Changing a nanobody against UPF0102 protein DCF84_02095

The surface this nanobody covers on its target, the Bacteroidota UPF0102 protein DCF84_02095, is a mix of strand, helix and loop. The strands present hydrophobic M23, I25, V29 and L41 alongside polar D26 and Q27. A helix supplies Y81, D84 and M85, and loops add K43, D44, Q86, W87 and S89. Every structure and binding effect described here is computed, not measured.

Target sequence: MKHKLGIIGERWAQLYLRQVGIMPIDQNVRYHGSEIDIIGLEKDCLVFIEVKTRRSHRYGWPESAVDSRKQAHMVQVARFYCDDMQWSSPTRFDVIALSLSGHMLSIYHIRDAFYPNLN

Starting nanobody: QVKLQQSGGGLVQPGGSLRLSCAASESISRIIREGWYRQAPGNQRELVATIRRSGYISYADSVKGRFTISRDNAKNTVYLQMNNLEPGDTAVYYCNLEGIPPSFDIADYWGQGTQVTVSS

Computed backbone of the complex, before any changes:
Amino acid sequence: MKHKLGIIGERWAQLYLRQVGIMPIDQNVRYHGSEIDIIGLEKDCLVFIEVKTRRSHRYGWPESAVDSRKQAHMVQVARFYCDDMQWSSPTRFDVIALSLSGHMLSIYHIRDAFYPNLN
Amino acid sequence: QVKLQQSGGGLVQPGGSLRLSCAASESISRIIREGWYRQAPGNQRELVATIRRSGYISYADSVKGRFTISRDNAKNTVYLQMNNLEPGDTAVYYCNLEGIPPSFDIADYWGQGTQVTVSS
């Protein structure tokens, strides 16, 4: 179950994505117990996005890496989604890290956070 | 070209039910979202319900609990089951399909519209 901070973070992430030219096309996509938070389209590229949200970061450091276990989970869901859509164009995995410190929202977008083979 | 063929509208008394259908002329592998919109005279077109490829469903607040969107992939058809209809539901209903064409610009396809009239 996703708590309120995570829901708010995903809403902000979708607004940000539209602003930078990545059109959100799906969300909370699940397959065999794994989930991708947002799927977007940037030109000919299907972008699978992990959203990380946290409250208060003392130094404002961006949160960046997706551990190898989470990477494998995302790849499993992405492969299913691509197969179902018969997608043969480029794909990519991104991370959007959101940090709420007081009333300030910071967004850090990591393009190509990791490189799996989907086909 | 893909054509969306709508059916199922008509006149109904308050409290009644209707089911709208929207059939695509061919299977479309790159569908990302399907939905229903409505437009009453003098109003802007408004979103009623959507269903994403993943099965994620969203409803307008005014229809939650009364309307149900569903999809039959074998028939390339999306449905809107409308229960407990009210006079405020009177409108022309349009089905919509969003897909990713070869150009990768998300494209909208629209049905011709069907009149739903709820009158006492």
């Amino acid at each position: 179950m996703k708590h309120k901070l995570g829901i708010i973070g995903e809403r902000w992430a979708q607004l940000y994505l539209r602003q930078v030219g990545i059109m959100p096309i799906d969300q909370n996509v699940r397959y065999h117990g794994s989930e991708i938070d947002i799927i977007g389209l940037e030109k000919d590229c299907l972008v699978f996005i992990e959203v990380k949200t946290r409250r208060s970061h003392r130094y404002g450091w961006p949160e960046s890496a997706v551990d190898s276990r989470k990477q494998a989970h995302m790849v499993q869901v992405a492969r299913f989604y691509c197969d179902d859509m018969q997608w043969s164009s480029p794909t990519r995995f991104d991370v959007i890290a959101l940090s709420l410190s007081g009333h300030m929202l910071s967004i850090y977008h990591i393009r190509d956070a990791f490189y799996p083979n989907l086909n | 070209q893909v054509k969306l063929q709508q059916s199922g509208g008509g006149l109904v008394q308050p409290g009644g039910s209707l089911r709208l259908s929207c059939a695509a002329s061919e299977s479309i592998s790159r569908i990302i979202r399907e939905g229903w919109y409505r437009q009453a005279p003098g109003n802007q077109r408004e979103l009623v319900a959507t269903i994403r490829r993943s099965g994620y469903i969203s409803y307008a607040d005014s229809v939650k609990g009364r309307f149900t969107i569903s999809r039959d992939n074998a028939k390339n058809t999306v449905y809107l089951q409308m229960n407990n209809l009210e006079p405020g539901d009177t409108a022309v209903y349009y089905c919509n399909l969003e897909g990713i064409p070869p150009s990768f610009d998300i494209a909208d396809y629209w049905g011709q519209g069907t009149q739903v009239t709820v009158s006492s």

Positions are numbered sequentially along each chain, without an antibody numbering scheme. Each candidate is made from, and compared with, the best design so far, which I call the incumbent.

1. Y to T at position 56, in CDR2, gives a better predicted binder than the incumbent. The tyrosine rests against target Q27, while the smaller threonine keeps no steady contact with the target. Losing a contact doesn't explain a gain, though it suggests that the ring contributes little in this setting. T56 is carried forward.

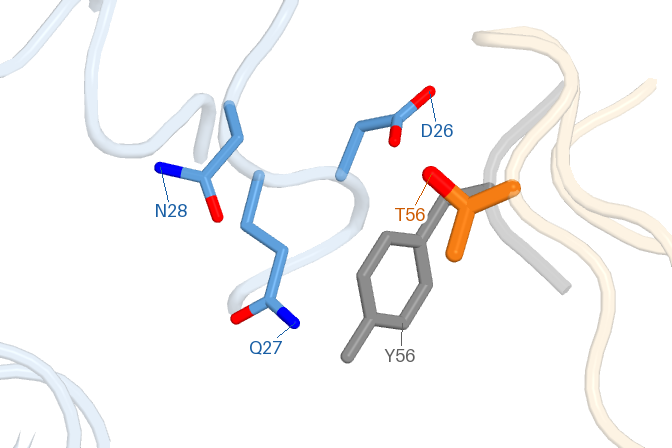
Y to T at binder position 56 near target D26, Q27 and N28, with the old side chain gray, the new one orange and target residues blue. Throughout, dashed lines are the polar contacts of just the one model drawn; only those that persist from model to model count as bonds in the text.

2. I to F at position 100, in CDR3, shifts predicted binding sharply for the worse. The isoleucine packs against target L41 and W87. With phenylalanine, the complex has no reliable predicted arrangement, so there are no new contacts to interpret. My guess is that a rigid ring is too bulky for the space the isoleucine fills. I100 stays.

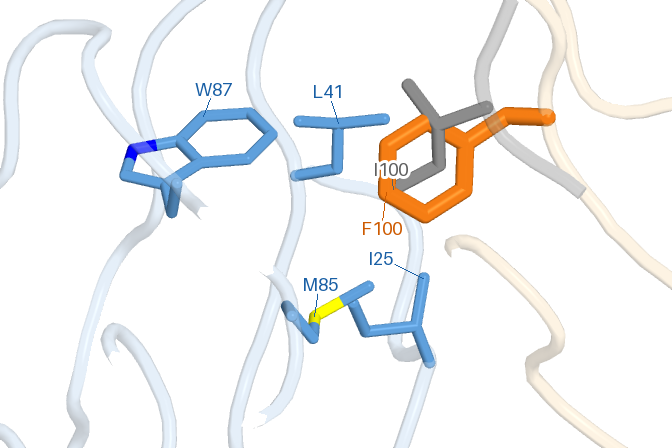
I to F at binder position 100, with target I25, L41, M85 and W87.

3. Following S to D at position 29, in CDR1, the nanobody is expected to bind about as tightly as the incumbent. The serine lies against target Q86, whereas the aspartate only grazes M85 and Q86. Next door, binder R30 gains a hydrogen bond to the Q86 backbone, but there is no clear net benefit. The incumbent stands.

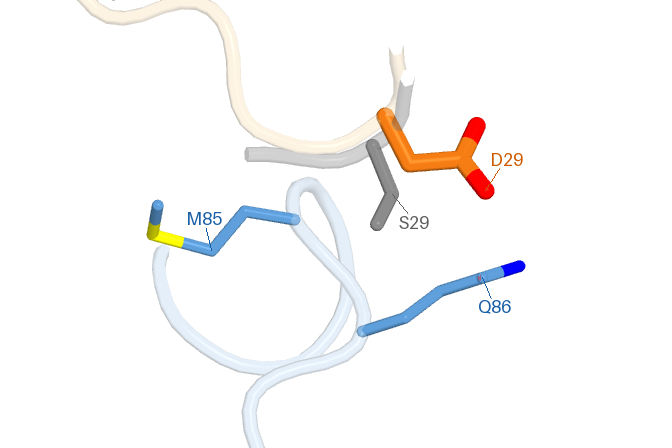
S to D at binder position 29, with target M85 and Q86.

4. With I to M at position 106, in CDR3, the candidate comes out weaker than the incumbent in the prediction. Isoleucine touches target M23 and L41, and methionine keeps both while also reaching I25. Touching more residues need not mean fitting better. One possible cost is holding a flexible, unbranched side chain in place. The change is dropped.

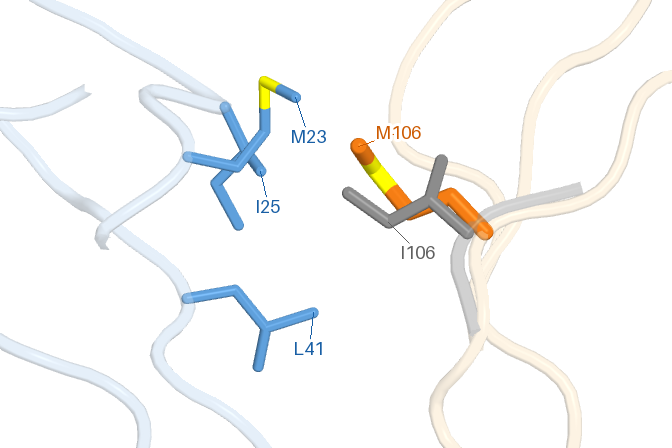
I to M at binder position 106, with target M23, I25 and L41.

5. The candidate with I to M at position 32, in CDR1, is predicted to bind worse. The isoleucine sits on target I25, and the methionine extends that contact to M85. Again the extra reach doesn't pay, perhaps because a compact, branched side chain already suits this hydrophobic spot. I32 stays.

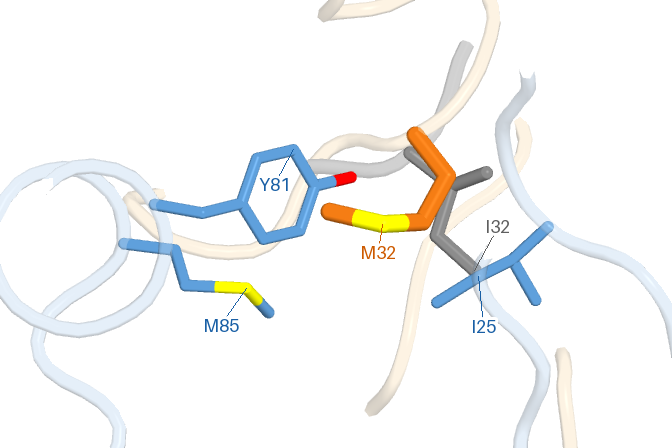
I to M at binder position 32, with target I25, Y81 and M85.

6. Introduced into the binder, S to G at position 29 roughly conserves the predicted affinity. Glycine has no side chain, and the serine's contact with target Q86 disappears. Since aspartate is also neutral here, I infer that this position carries little of the interface. The incumbent keeps S29.

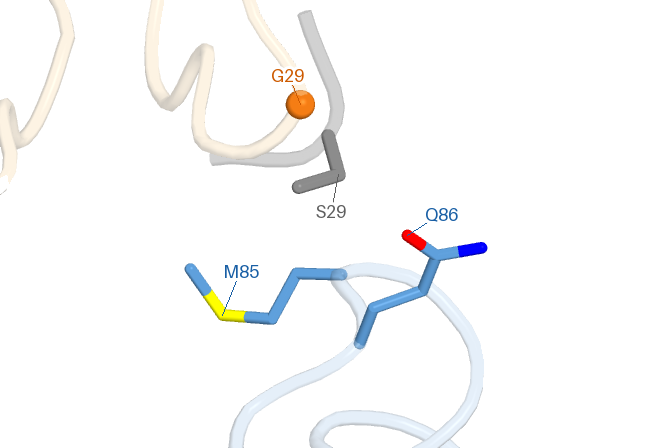
S to G at binder position 29, with target M85 and Q86.

7. I to L at position 106 gives about as good a predicted binder as the incumbent. Leucine keeps the isoleucine's contacts with target M23 and L41 and adds I25. These are the same partners methionine reaches, so the contacts alone can't separate the two outcomes. The patch may prefer a branched aliphatic side chain, with either isomer acceptable. I106 remains.

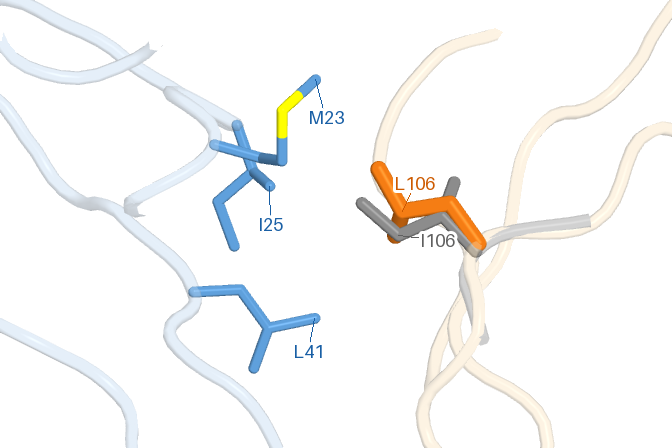
I to L at binder position 106, with target M23, I25 and L41.

8. R to T at position 52, in CDR2, shifts predicted binding strongly for the better. In the incumbent, the arginine lies against target D26 and hydrogen-bonds to the I25 backbone. Threonine still packs there and now hydrogen-bonds to D26 itself. Meanwhile, binder R33 takes over the bond to the I25 backbone, and binder T56 gains one to the Q27 backbone.

Arginine beside aspartate looks attractive on paper, but this pair forms no salt bridge in the model. The short hydroxyl side chain plausibly serves D26 better and leaves room for other binder residues to settle against the strand. This candidate becomes the incumbent.

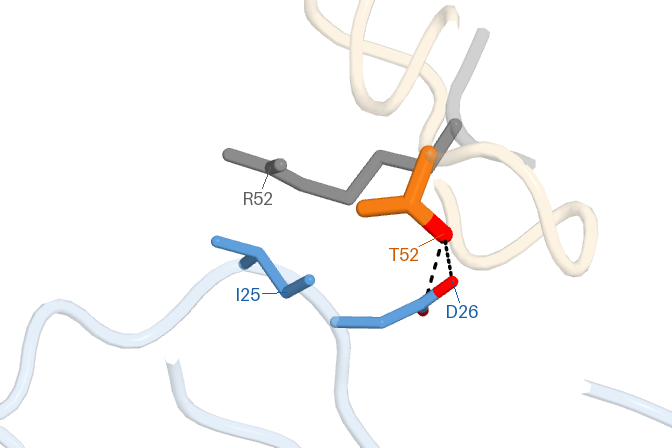
R to T at binder position 52, with target I25 and D26.

9. Following I to F at position 100, now alongside T52, the nanobody is expected to bind far less tightly. The phenylalanine keeps target L41 but trades W87 for M85. Binder R30 also loses its contact with W87, and binder F104 loses K43. This suggests that the ring disturbs the packing around it, which would fit its poor result in the earlier background too. I100 is retained.

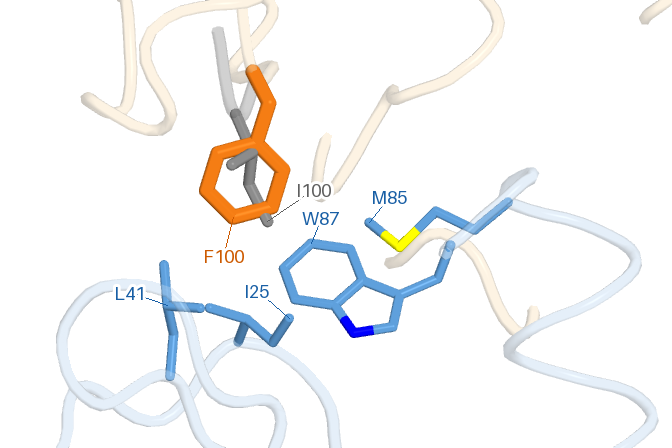
I to F at binder position 100 in the T52 background, with target I25, L41, M85 and W87.

10. With R to Q at position 33, in CDR1, the candidate is predicted to be weaker than the incumbent. The arginine hydrogen-bonds to the backbone of target I25, while glutamine makes no lasting contact. Glutamine can donate hydrogen bonds too, but it is shorter and uncharged, and presumably can't hold on to that backbone carbonyl. R33 stays.

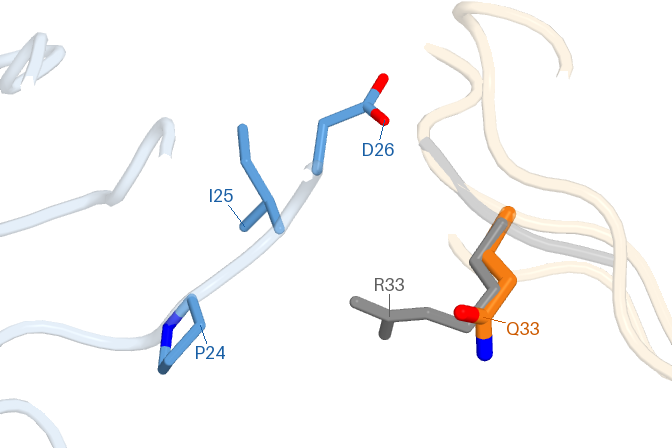
R to Q at binder position 33, with target P24, I25 and D26.

11. The candidate with F to R at position 104, in CDR3, binds much worse, according to the prediction. The phenylalanine nestles among target K43, D44, W87 and S89, and the arginine holds on to none of them. D44 might look like an invitation for a positive charge, but K43 is there as well. The site seems to want a flat nonpolar face against the tryptophan and the lysine's hydrocarbon stem. F104 stays.

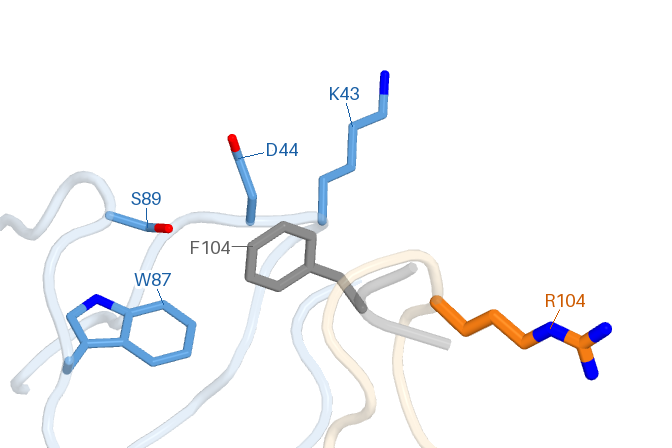
F to R at binder position 104, with target K43, D44, W87 and S89.

12. Introduced together, I to V at position 31 and T to Y at position 56 improve the predicted affinity. Neither residue at CDR1 position 31 makes steady contact with the target. At 56, threonine packs on target Q27 and hydrogen-bonds to its backbone, while the restored tyrosine hydrogen-bonds to Q27 and packs against both Q27 and N28.

Tyrosine does more here than in the starting design, so its value may depend on neighbors such as T52. However, V31 could act indirectly by shaping its loop, and neither change is tested alone in this background, so neither gets the credit. Both are carried forward.

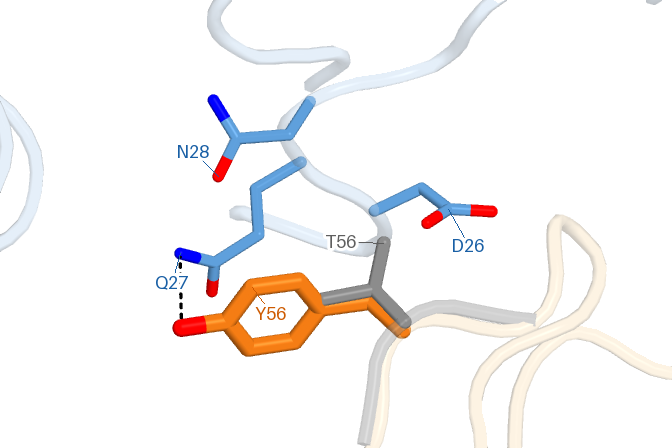
T to Y at binder position 56, with target D26, Q27 and N28.

13. S to L at position 54 plus Y to H at position 56, both in CDR2, gives a far worse predicted binder than the incumbent. The serine hydrogen-bonds to target D26 through both backbone and side chain, and touches V29. Leucine gives all that up and lies against F80 and Y81 instead. Histidine still touches Q27 but loses the tyrosine's hydrogen bond and its N28 contact, and binder R53 comes off Y81. The loop seems to lose its polar grip on the strand, though the blame can't be divided between the changes. Both are dropped.

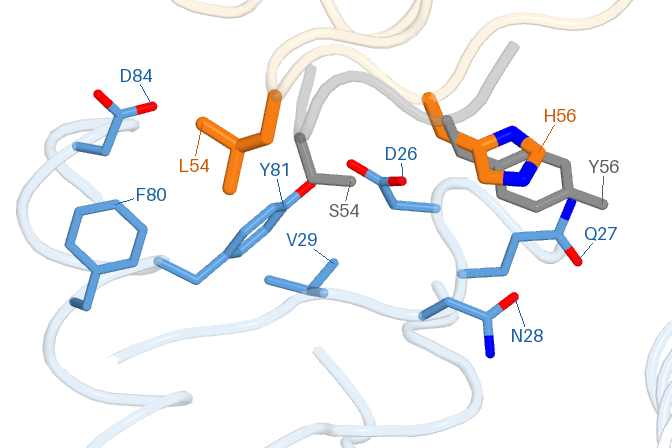
S to L at binder position 54 and Y to H at 56, with target D26, Q27, N28, V29, F80, Y81 and D84.

14. R to N at position 53, in CDR2, shifts predicted binding unfavorably. The arginine lies along target Y81, D84 and M85, forming a salt bridge with D84 and a hydrogen bond to its backbone. Asparagine keeps Y81 and a hydrogen bond to D84, but loses the charge pairing and M85. A short, neutral amide appears to do only part of the job. R53 stays.

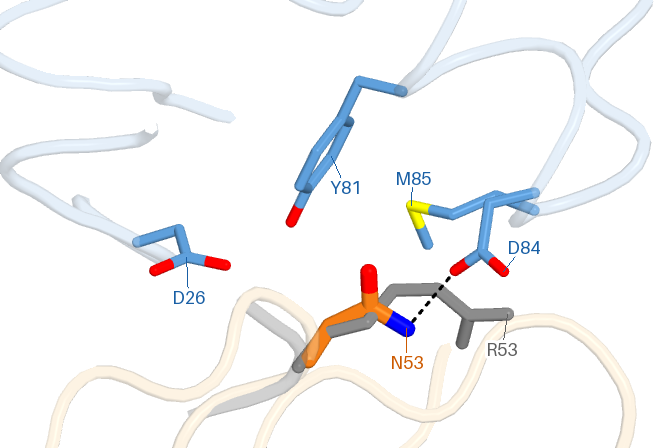
R to N at binder position 53, with target D26, Y81, D84 and M85.

15. Following R to G at position 53, the nanobody is expected to bind far less tightly. All of the arginine's contacts with the helix go, leaving only a faint touch on target D26. Binder R33 also loses a hydrogen bond that it makes to the target's P24 backbone in the incumbent. The order of arginine, then asparagine, then glycine fits the idea that this position needs to grip the helix, although glycine may also loosen the loop. The incumbent stands.

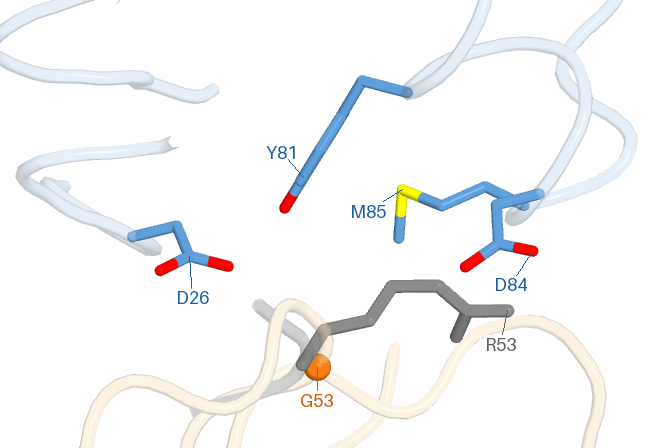
R to G at binder position 53, with target D26, Y81, D84 and M85.

16. With S to R at position 54, the candidate is predicted to be much weaker than the incumbent. Arginine keeps the backbone hydrogen bond to target D26, packs against D26, V29, F80, Y81 and D84, and even forms a salt bridge with D84. What it loses is the serine's side-chain hydrogen bond to D26, as leucine does in candidate 13. I infer that a small hydroxyl fits here and that bulk crowds the site. The new salt bridge may also be worth little, since binder R53 already pairs with D84 in the incumbent. S54 stays.

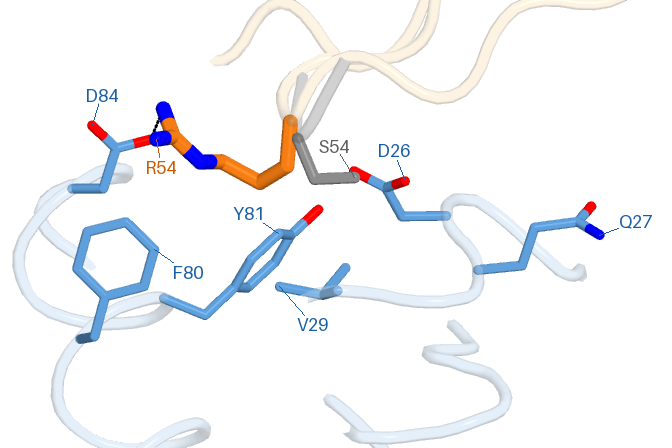
S to R at binder position 54, with target D26, Q27, V29, F80, Y81 and D84.

The best design overall is candidate 12, which is predicted to bind far better than the start and has a confidently modelled interface. Because position 56 returns to tyrosine, its only net changes are I to V at position 31 and R to T at position 52.

Final nanobody: QVKLQQSGGGLVQPGGSLRLSCAASESISRVIREGWYRQAPGNQRELVATITRSGYISYADSVKGRFTISRDNAKNTVYLQMNNLEPGDTAVYYCNLEGIPPSFDIADYWGQGTQVTVSS

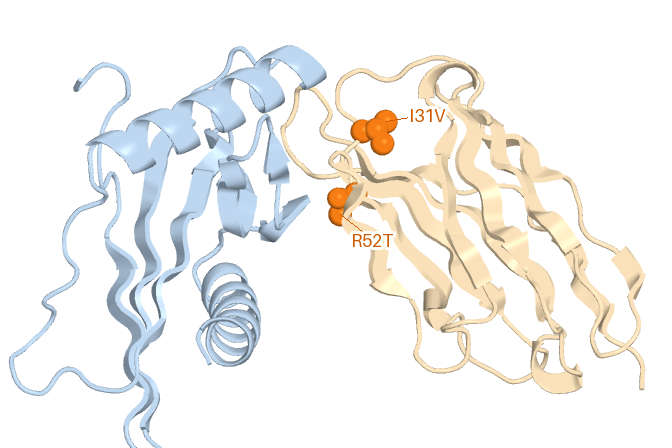
The whole final complex, with the target pale blue, the binder pale orange and side chains that differ from the start as orange spheres.

So what does this target want? Along its strand, the predictions favor small hydroxyl side chains at binder positions 52 and 54 to hydrogen-bond with target D26, and arginine at 33 to reach the backbone of P24 and I25. At the helix, they favor arginine at 53, paired with target D84. Binder Y56 fits against target Q27 and N28 in the final design, but that preference looks dependent on context.

On the hydrophobic side, the predictions favor binder I32 on target I25, binder I100 on target L41 and W87, isoleucine or leucine at 106 on target M23 and L41, and the ring of binder F104 beside target W87 and K43. Binder R30 also touches target M85, Q86 and W87 but is never varied, while position 29 tolerates both replacements tried.

The predictions argue against phenylalanine at 100, methionine at 32 or 106, bulk at 54, and shortening the arginines at 33 and 53. They also discourage choosing arginine just because an aspartate is near: it suits position 53, but does far worse than threonine at 52, serine at 54 or phenylalanine at 104.